# Fitting a minibinder to a DUF3297 family protein

The surface this binder covers is a patchwork of loops and short stretches of strand, with greasy side chains lying among charged ones. It belongs to a DUF3297 family protein from Aquabacterium sp., and the 94-residue minibinder meets it mainly with its first two helices.

Target sequence: MSDTPQQAPALPDHLSIDPRSPHFNASVFERDVGIRFNDKERVDVEEYCISEGWIKVAAGKKVDRKGKALLIKLKGKVEVFYK

Starting binder: GRQRRRRRSRREVEREIREIIEEIRYKFRWRLRQASNANEREARELRREFIREARGQFAGFSPEERRMARRRIRELRREMEREIERVLARRRAQ

Predicted starting complex, target first:
Amino acid sequence: MSDTPQQAPALPDHLSIDPRSPHFNASVFERDVGIRFNDKERVDVEEYCISEGWIKVAAGKKVDRKGKALLIKLKGKVEVFYK
Amino acid sequence: GRQRRRRRSRREVEREIREIIEEIRYKFRWRLRQASNANEREARELRREFIREARGQFAGFSPEERRMARRRIRELRREMEREIERVLARRRAQ
Repeated sequence: MSDTPQQAPALPDHLSIDPRSPHFNASVFERDVGIRFNDKERVDVEEYCISEGWIKVAAGKKVDRKGKALLIKLKGKVEVFYK
Repeated sequence: GRQRRRRRSRREVEREIREIIEEIRYKFRWRLRQASNANEREARELRREFIREARGQFAGFSPEERRMARRRIRELRREMEREIERVLARRRAQ
């Protein structure tokens, strides 16, 4: 059996900063979360999935039809941690 | 006369404006806190970037609908400025 949980909850496998996403989790955003992609910390991540191995970041100043920032998916190793 | 698509109600427009503003608010907070070593210039540039995105998401709205959003964008910008000041003050206290 696993050990008794510590005070900090486990970070989710899939997280989006978009409150309209099913992967949005307000409780996580109460804390500072760091994200490392291919062993380097990134500060521009808008969505990640650890098990599938990708992050989504804004593609410069490009926008879609609705004027939202166009996101691109980058595949690689994703690690997440509390700061 | 000509047939046109049904116009969105005032309530529907107000909801969409609120959802866009909330989206931008959360994106900004997340990005600002990820960039824990950003200086004042970089933090204010991030604010400008997200205010520009908010205005871009309203570009397809009618002039009347954009007027409805103007107060909310102004309030959002003030909130972002307060958050920047709070973050920078915390770093100075360390």

Every structure and binding effect described here is computed, not measured. Substitutions are always in the binder, and each mutant is built from, and compared with, the best design so far.

## 1. What do E23Y and E53Q do together?

Predicted binding is weaker. In helix 1, Tyr23 hydrogen-bonds to the target's Glu46 but gives up the glutamate's salt bridge to target Lys68. In helix 2, Gln53 loses Glu53's hold on target Ala69. Either loss could matter, and neither substitution is kept.

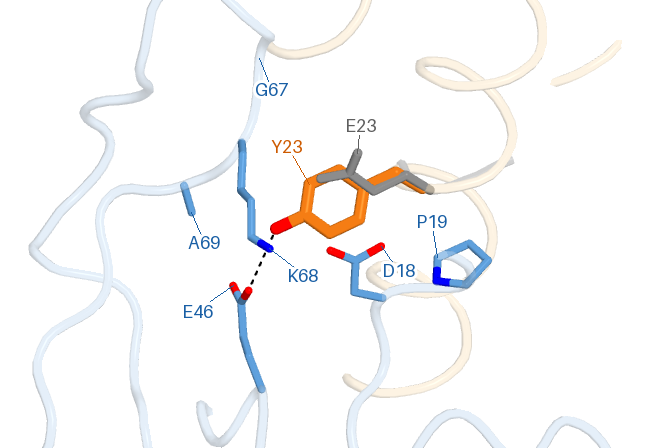
E23Y near Asp18, Pro19, Glu46 and Lys68, with the old side chain gray, the new one orange and target residues blue. The close-ups each come from a single predicted structure, whose polar contacts are dashed; the text counts only contacts that most of the models share.

## 2. Can methionines serve, as in K27M and R33M?

This mutant is a far poorer predicted binder and is dropped. Lys27 lay against target Ile17, while Arg33 bonded to the target's Phe29 backbone and Asp32. Methionine cannot reproduce arginine's polar bonds, but the mutant's placement is too uncertain to show what changes.

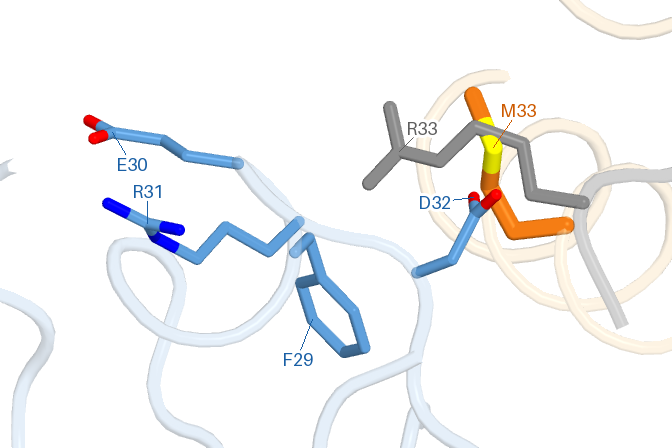
R33M beside target residues Phe29 through Asp32.

## 3. Does R25K make a difference?

Predicted binding is about the same, so Arg25 stays. Neither side chain at this helix 1 position holds a lasting contact with the target, and both are positively charged.

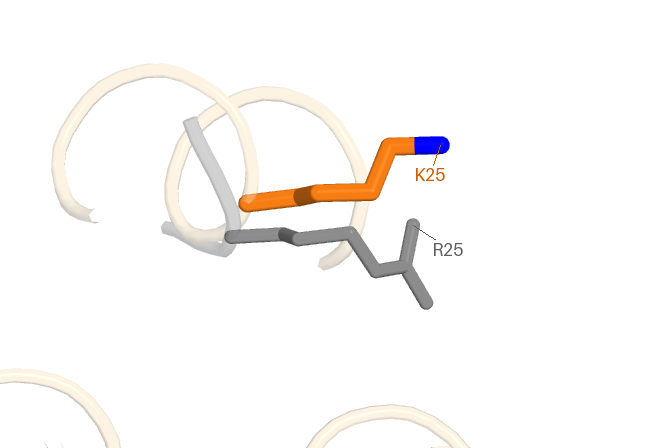
R25K, with no target residue near enough to draw.

## 4. How does K27R fare with G56L?

The pair is predicted to stabilize the complex and becomes the best design so far. Arg27 keeps lysine's contact with target Ile17, reaches Asp18 and adds a salt bridge to Glu46. In helix 2, where glycine only grazed the target, Leu56 rests on its Val63. Charge pairing and greasy packing may both contribute.

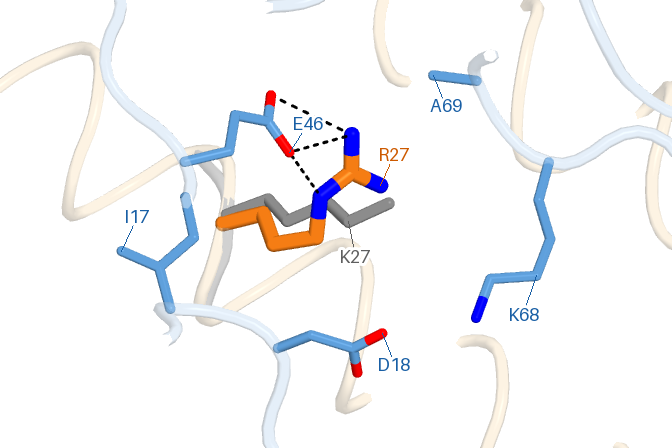
K27R among the target's Ile17, Asp18 and Glu46.

## 5. What happens to the ring swap W30F?

Predicted binding is stronger, and Phe30 is carried forward. Tryptophan touched the target's Leu15, Ile17, Phe29 and Val33 and hydrogen-bonded to the Val45 backbone. Phenylalanine gives up that bond and Ile17 but adds packing on Ile35, Val45, Glu46 and Tyr48, suggesting that the smaller ring fits this largely hydrophobic pocket better. The binder's Tyr26 also gains hydrogen bonds to the target backbone at Ser16 and Asn25.

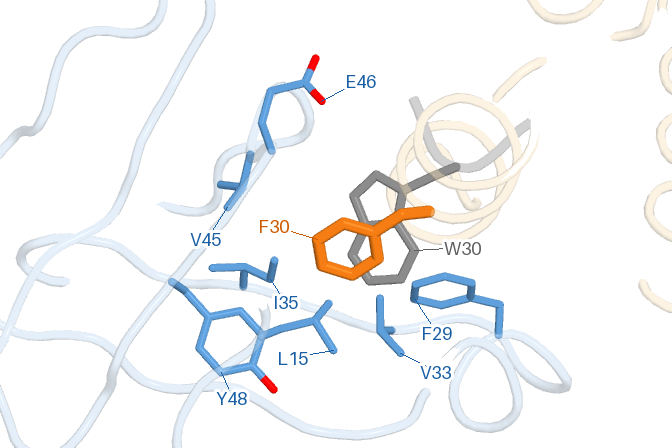
W30F surrounded by target residues including Leu15, Phe29, Val33, Ile35 and Tyr48.

## 6. What comes of A59R plus E85A?

Predicted binding hardly moves, and neither is adopted. Arg59 in helix 2 just brushes target Val63, where alanine had no stable contact. Position 85 in helix 3 engages the target in neither form.

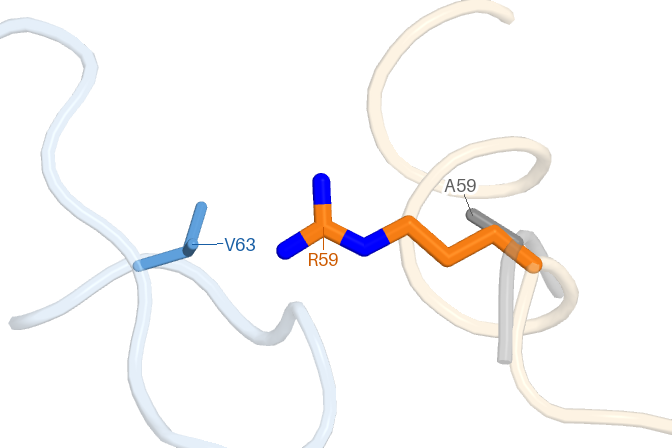
A59R near the target's Val63.

## 7. Does the target's Phe29 suit R29I?

The substitution is expected to hurt, so Arg29 remains. Isoleucine still leans on target Phe29 but cannot keep arginine's salt bridge to Glu30. The binder's Tyr26, a helical turn away, also loses its hydrogen bonds to the target backbone, so the cost may be partly indirect.

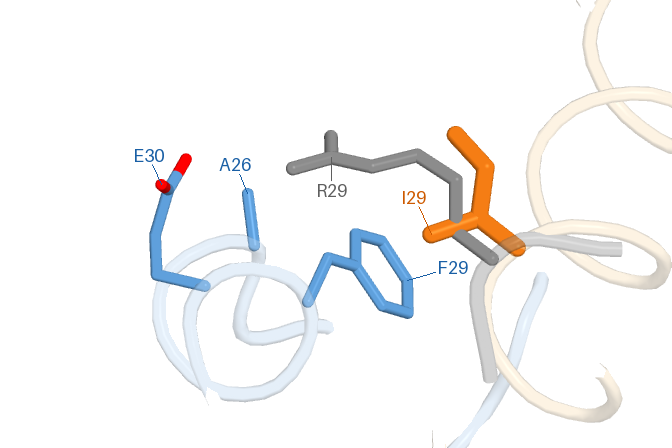
R29I beside the target's Ala26, Phe29 and Glu30.

## 8. What about R33I with E49P?

The complex is predicted to be about as stable, and the pair is not kept. Ile33 loses arginine's bonds to the target's Phe29, Glu30 and Asp32, but packs against Phe29 and Val33 and retains a backbone hydrogen bond to the latter. Greasy contact may be standing in for polar bonds. Pro49 in helix 2 gives up only a faint touch on target Lys61.

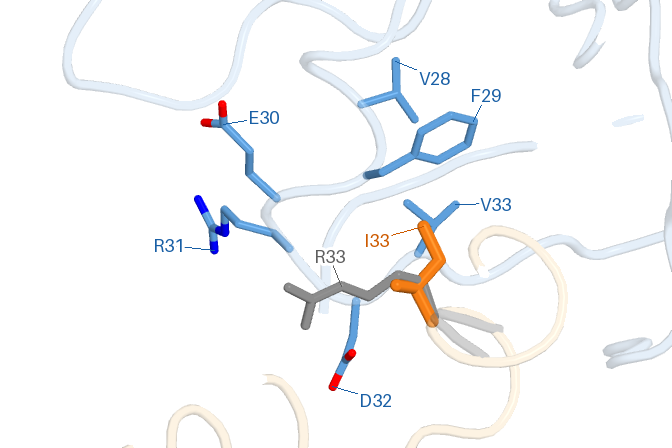
R33I along target residues Val28 through Val33.

## 9. How do E53Q and A59R behave as a pair?

This mutant is predicted to bind better and becomes the best design so far. Gln53 trades a hydrogen bond to the target's Ala69 backbone for glancing contact with Gly67 and Ala69, while Arg59 skims Val63 and Asp64. These light contacts do not explain the gain, and neither substitution has been tested alone.

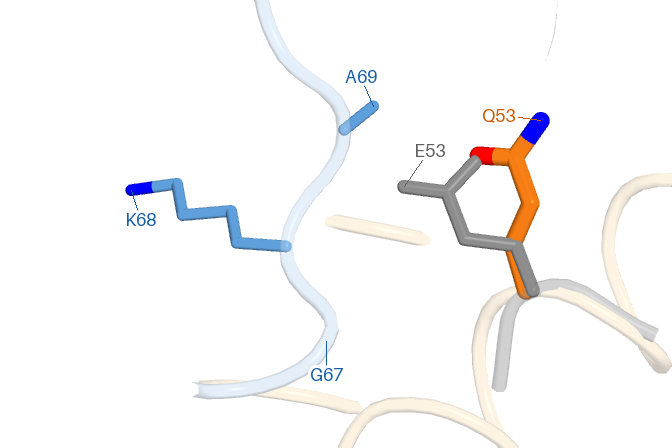
E53Q next to the target's Gly67, Lys68 and Ala69.

## 10. Where do E22V and F30L lead?

Predicted binding is much weaker, and both are discarded. Val22 touches target Phe24, as glutamate did. Leu30, however, only grazes target Val43 and Val45, leaving the pocket that phenylalanine filled, and the binder shifts position. Losing the ring is the likelier cause, though the substitutions are not separated.

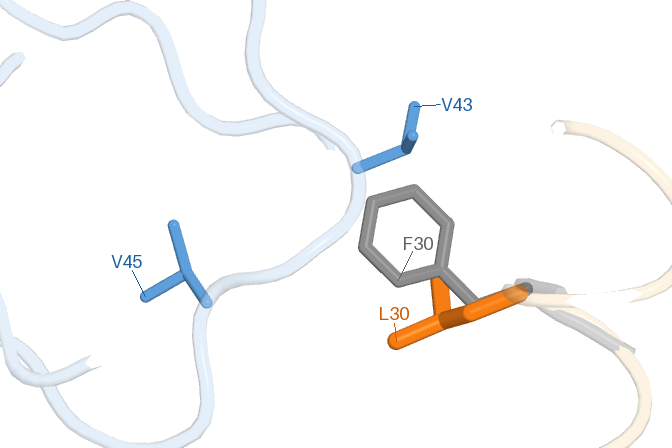
F30L near target Val43 and Val45, with the old binder overlaid on the new pose.

## 11. What is the effect of E23M with L56I?

They are predicted to destabilize the complex and are set aside. Met23 touches the target's Ile17 and Asp18 but, like tyrosine earlier, forfeits the Lys68 salt bridge. Ile56 settles on target Gly67, in a loop that leucine by now only skims. The lost charge pair is a plausible, unproven cause.

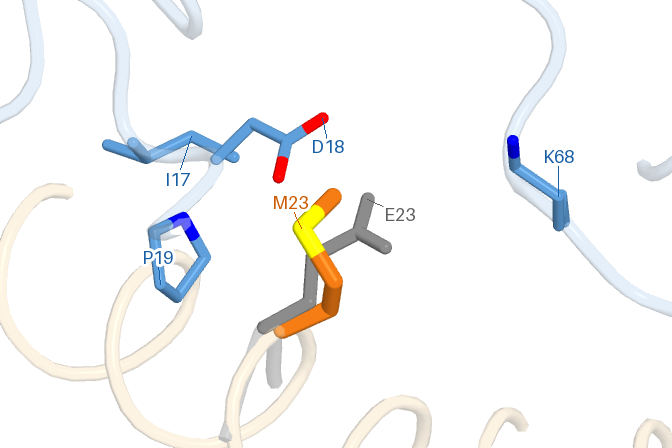
E23M with the target's Ile17, Asp18, Pro19 and Lys68.

## 12. How does the interface respond to Q34R?

The mutant is predicted to bind far worse, so Gln34 stays. In helix 1, glutamine packs against the target's Ile35, Val43 and Val45 and hydrogen-bonds to the backbone of Asp44 and Val45. Arginine loses those bonds, touching Val33 and Val43 and making a backbone hydrogen bond with Lys83. The site appears to suit a compact, neutral amide over a long, charged side chain.

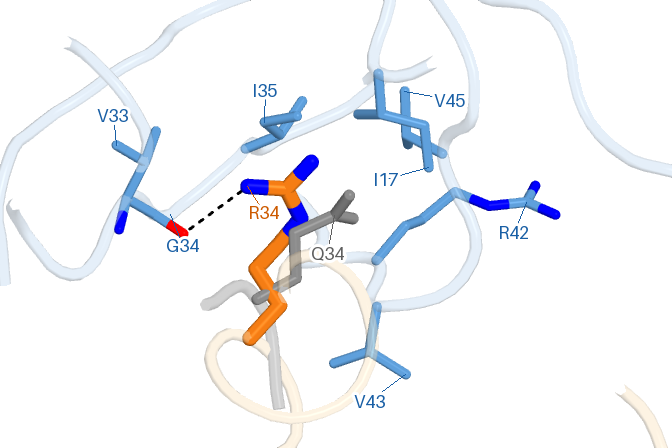
Q34R among target residues including Val33, Ile35, Val43 and Val45.

## 13. What if R29I comes with Q57R?

Predicted binding is essentially unchanged, and neither is retained. Ile29 rests on target Phe29, as arginine does. In helix 2, Arg57 keeps glutamine's packing on target Gly67 and Lys68 but brings a like charge near that lysine, which loses its salt bridge to the binder's Glu23.

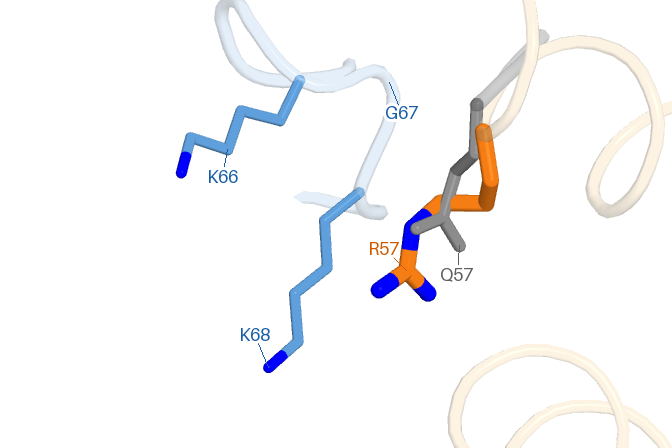
Q57R beside the target's Lys66, Gly67 and Lys68.

## 14. And R29I alone, on the current design?

It is a poorer predicted binder and is rejected. Arg29 has no steady Glu30 salt bridge here, so that bond cannot be the whole story. Contact with target Phe29 persists, but the binder's Tyr26 again slips from target Ser16 and Ile17. By inference, Arg57 offset this cost in the previous mutant, although its contacts do not show how.

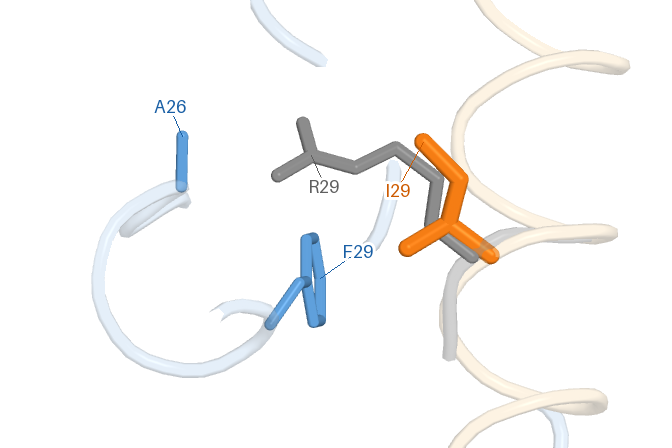
R29I near the target's Ala26 and Phe29.

## 15. How do E19D and R29Y compare?

The pair is expected to hurt and is not kept. Asp19 in helix 1 preserves the salt bridge to target Arg20, and Tyr29 still meets target Phe29. The binder's Tyr26 loses its Ser16 and Ile17 contacts once more, though it also did so in mutant 8 without a predicted penalty.

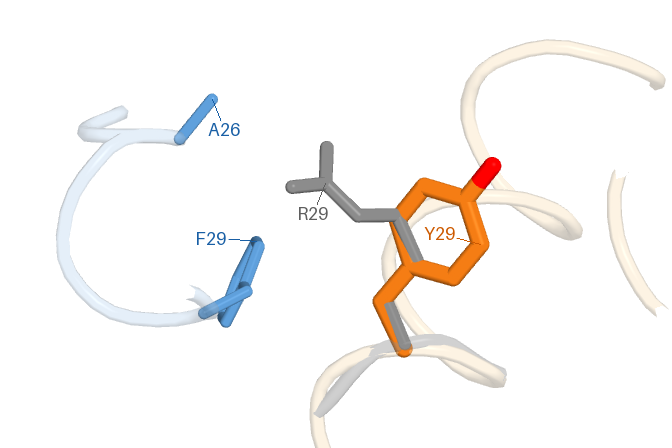
R29Y near the target's Ala26 and Phe29.

## 16. What do the acidic substitutions R52D and Q57D bring?

Predicted binding is far weaker, and both are dropped. Asp52 in helix 2 removes a like charge near target Lys61 but makes no lasting contact, and Asp57 loses most of glutamine's packing on target Gly67 and Lys68. Acids might seem suited to these lysines, yet neither forms a salt bridge. Aspartate may be too short, and it is also a poor helix former.

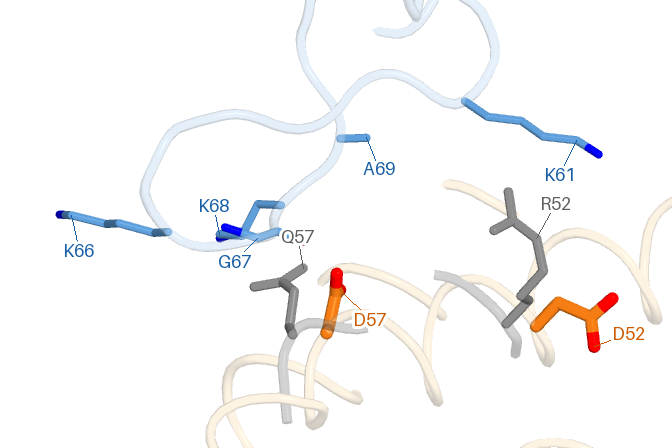
Q57D and R52D near the target's Lys61 and Lys66 through Ala69.

## What the target wants

The best design overall is mutant 9, carrying K27R, W30F, E53Q, G56L and A59R. It is a far better predicted binder than the start, with a confidently modelled interface.

Final binder: GRQRRRRRSRREVEREIREIIEEIRYRFRFRLRQASNANEREARELRREFIRQARLQFRGFSPEERRMARRRIRELRREMEREIERVLARRRAQ

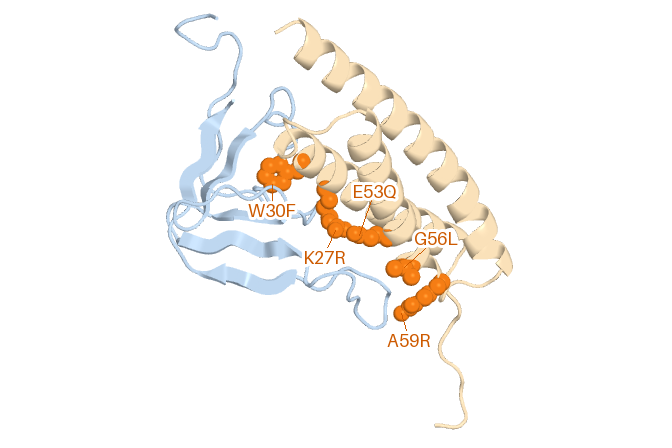
The whole final complex, with the target pale blue, the binder pale orange and side chains that differ from the start as orange spheres.

The predictions favor an interface carried by helix 1. The clearest preferences are phenylalanine at binder position 30, in the pocket formed by target Leu15, Phe29, Val33, Ile35, Val45 and Tyr48, and glutamine at 34, bonding to the target's Asp44 and Val45 backbone. The binder's Tyr26 adds an aromatic contact with target Phe24 and Phe29, and arginine is preferred to isoleucine at binder position 29.

Around this core, the modelled interface pairs charges: binder Glu19 with target Arg20, Glu23 with Lys68, Arg27 and Arg31 with Glu46, and Arg33 with Asp32, although position 33 tolerates isoleucine alongside E49P. In helix 2, Gln57 lies on the target's Gly67 and Lys68, while Gln53, Leu56 and Arg59 touch only lightly and earned their places in pairs.

The predictions argue against Q34R and, by itself, R29I. With less certainty about the individual culprit, they also disfavor leucine at binder position 30, tyrosine at 29, uncharged replacements for Glu23, methionines at 27 and 33 together, and aspartates at 52 and 57 together.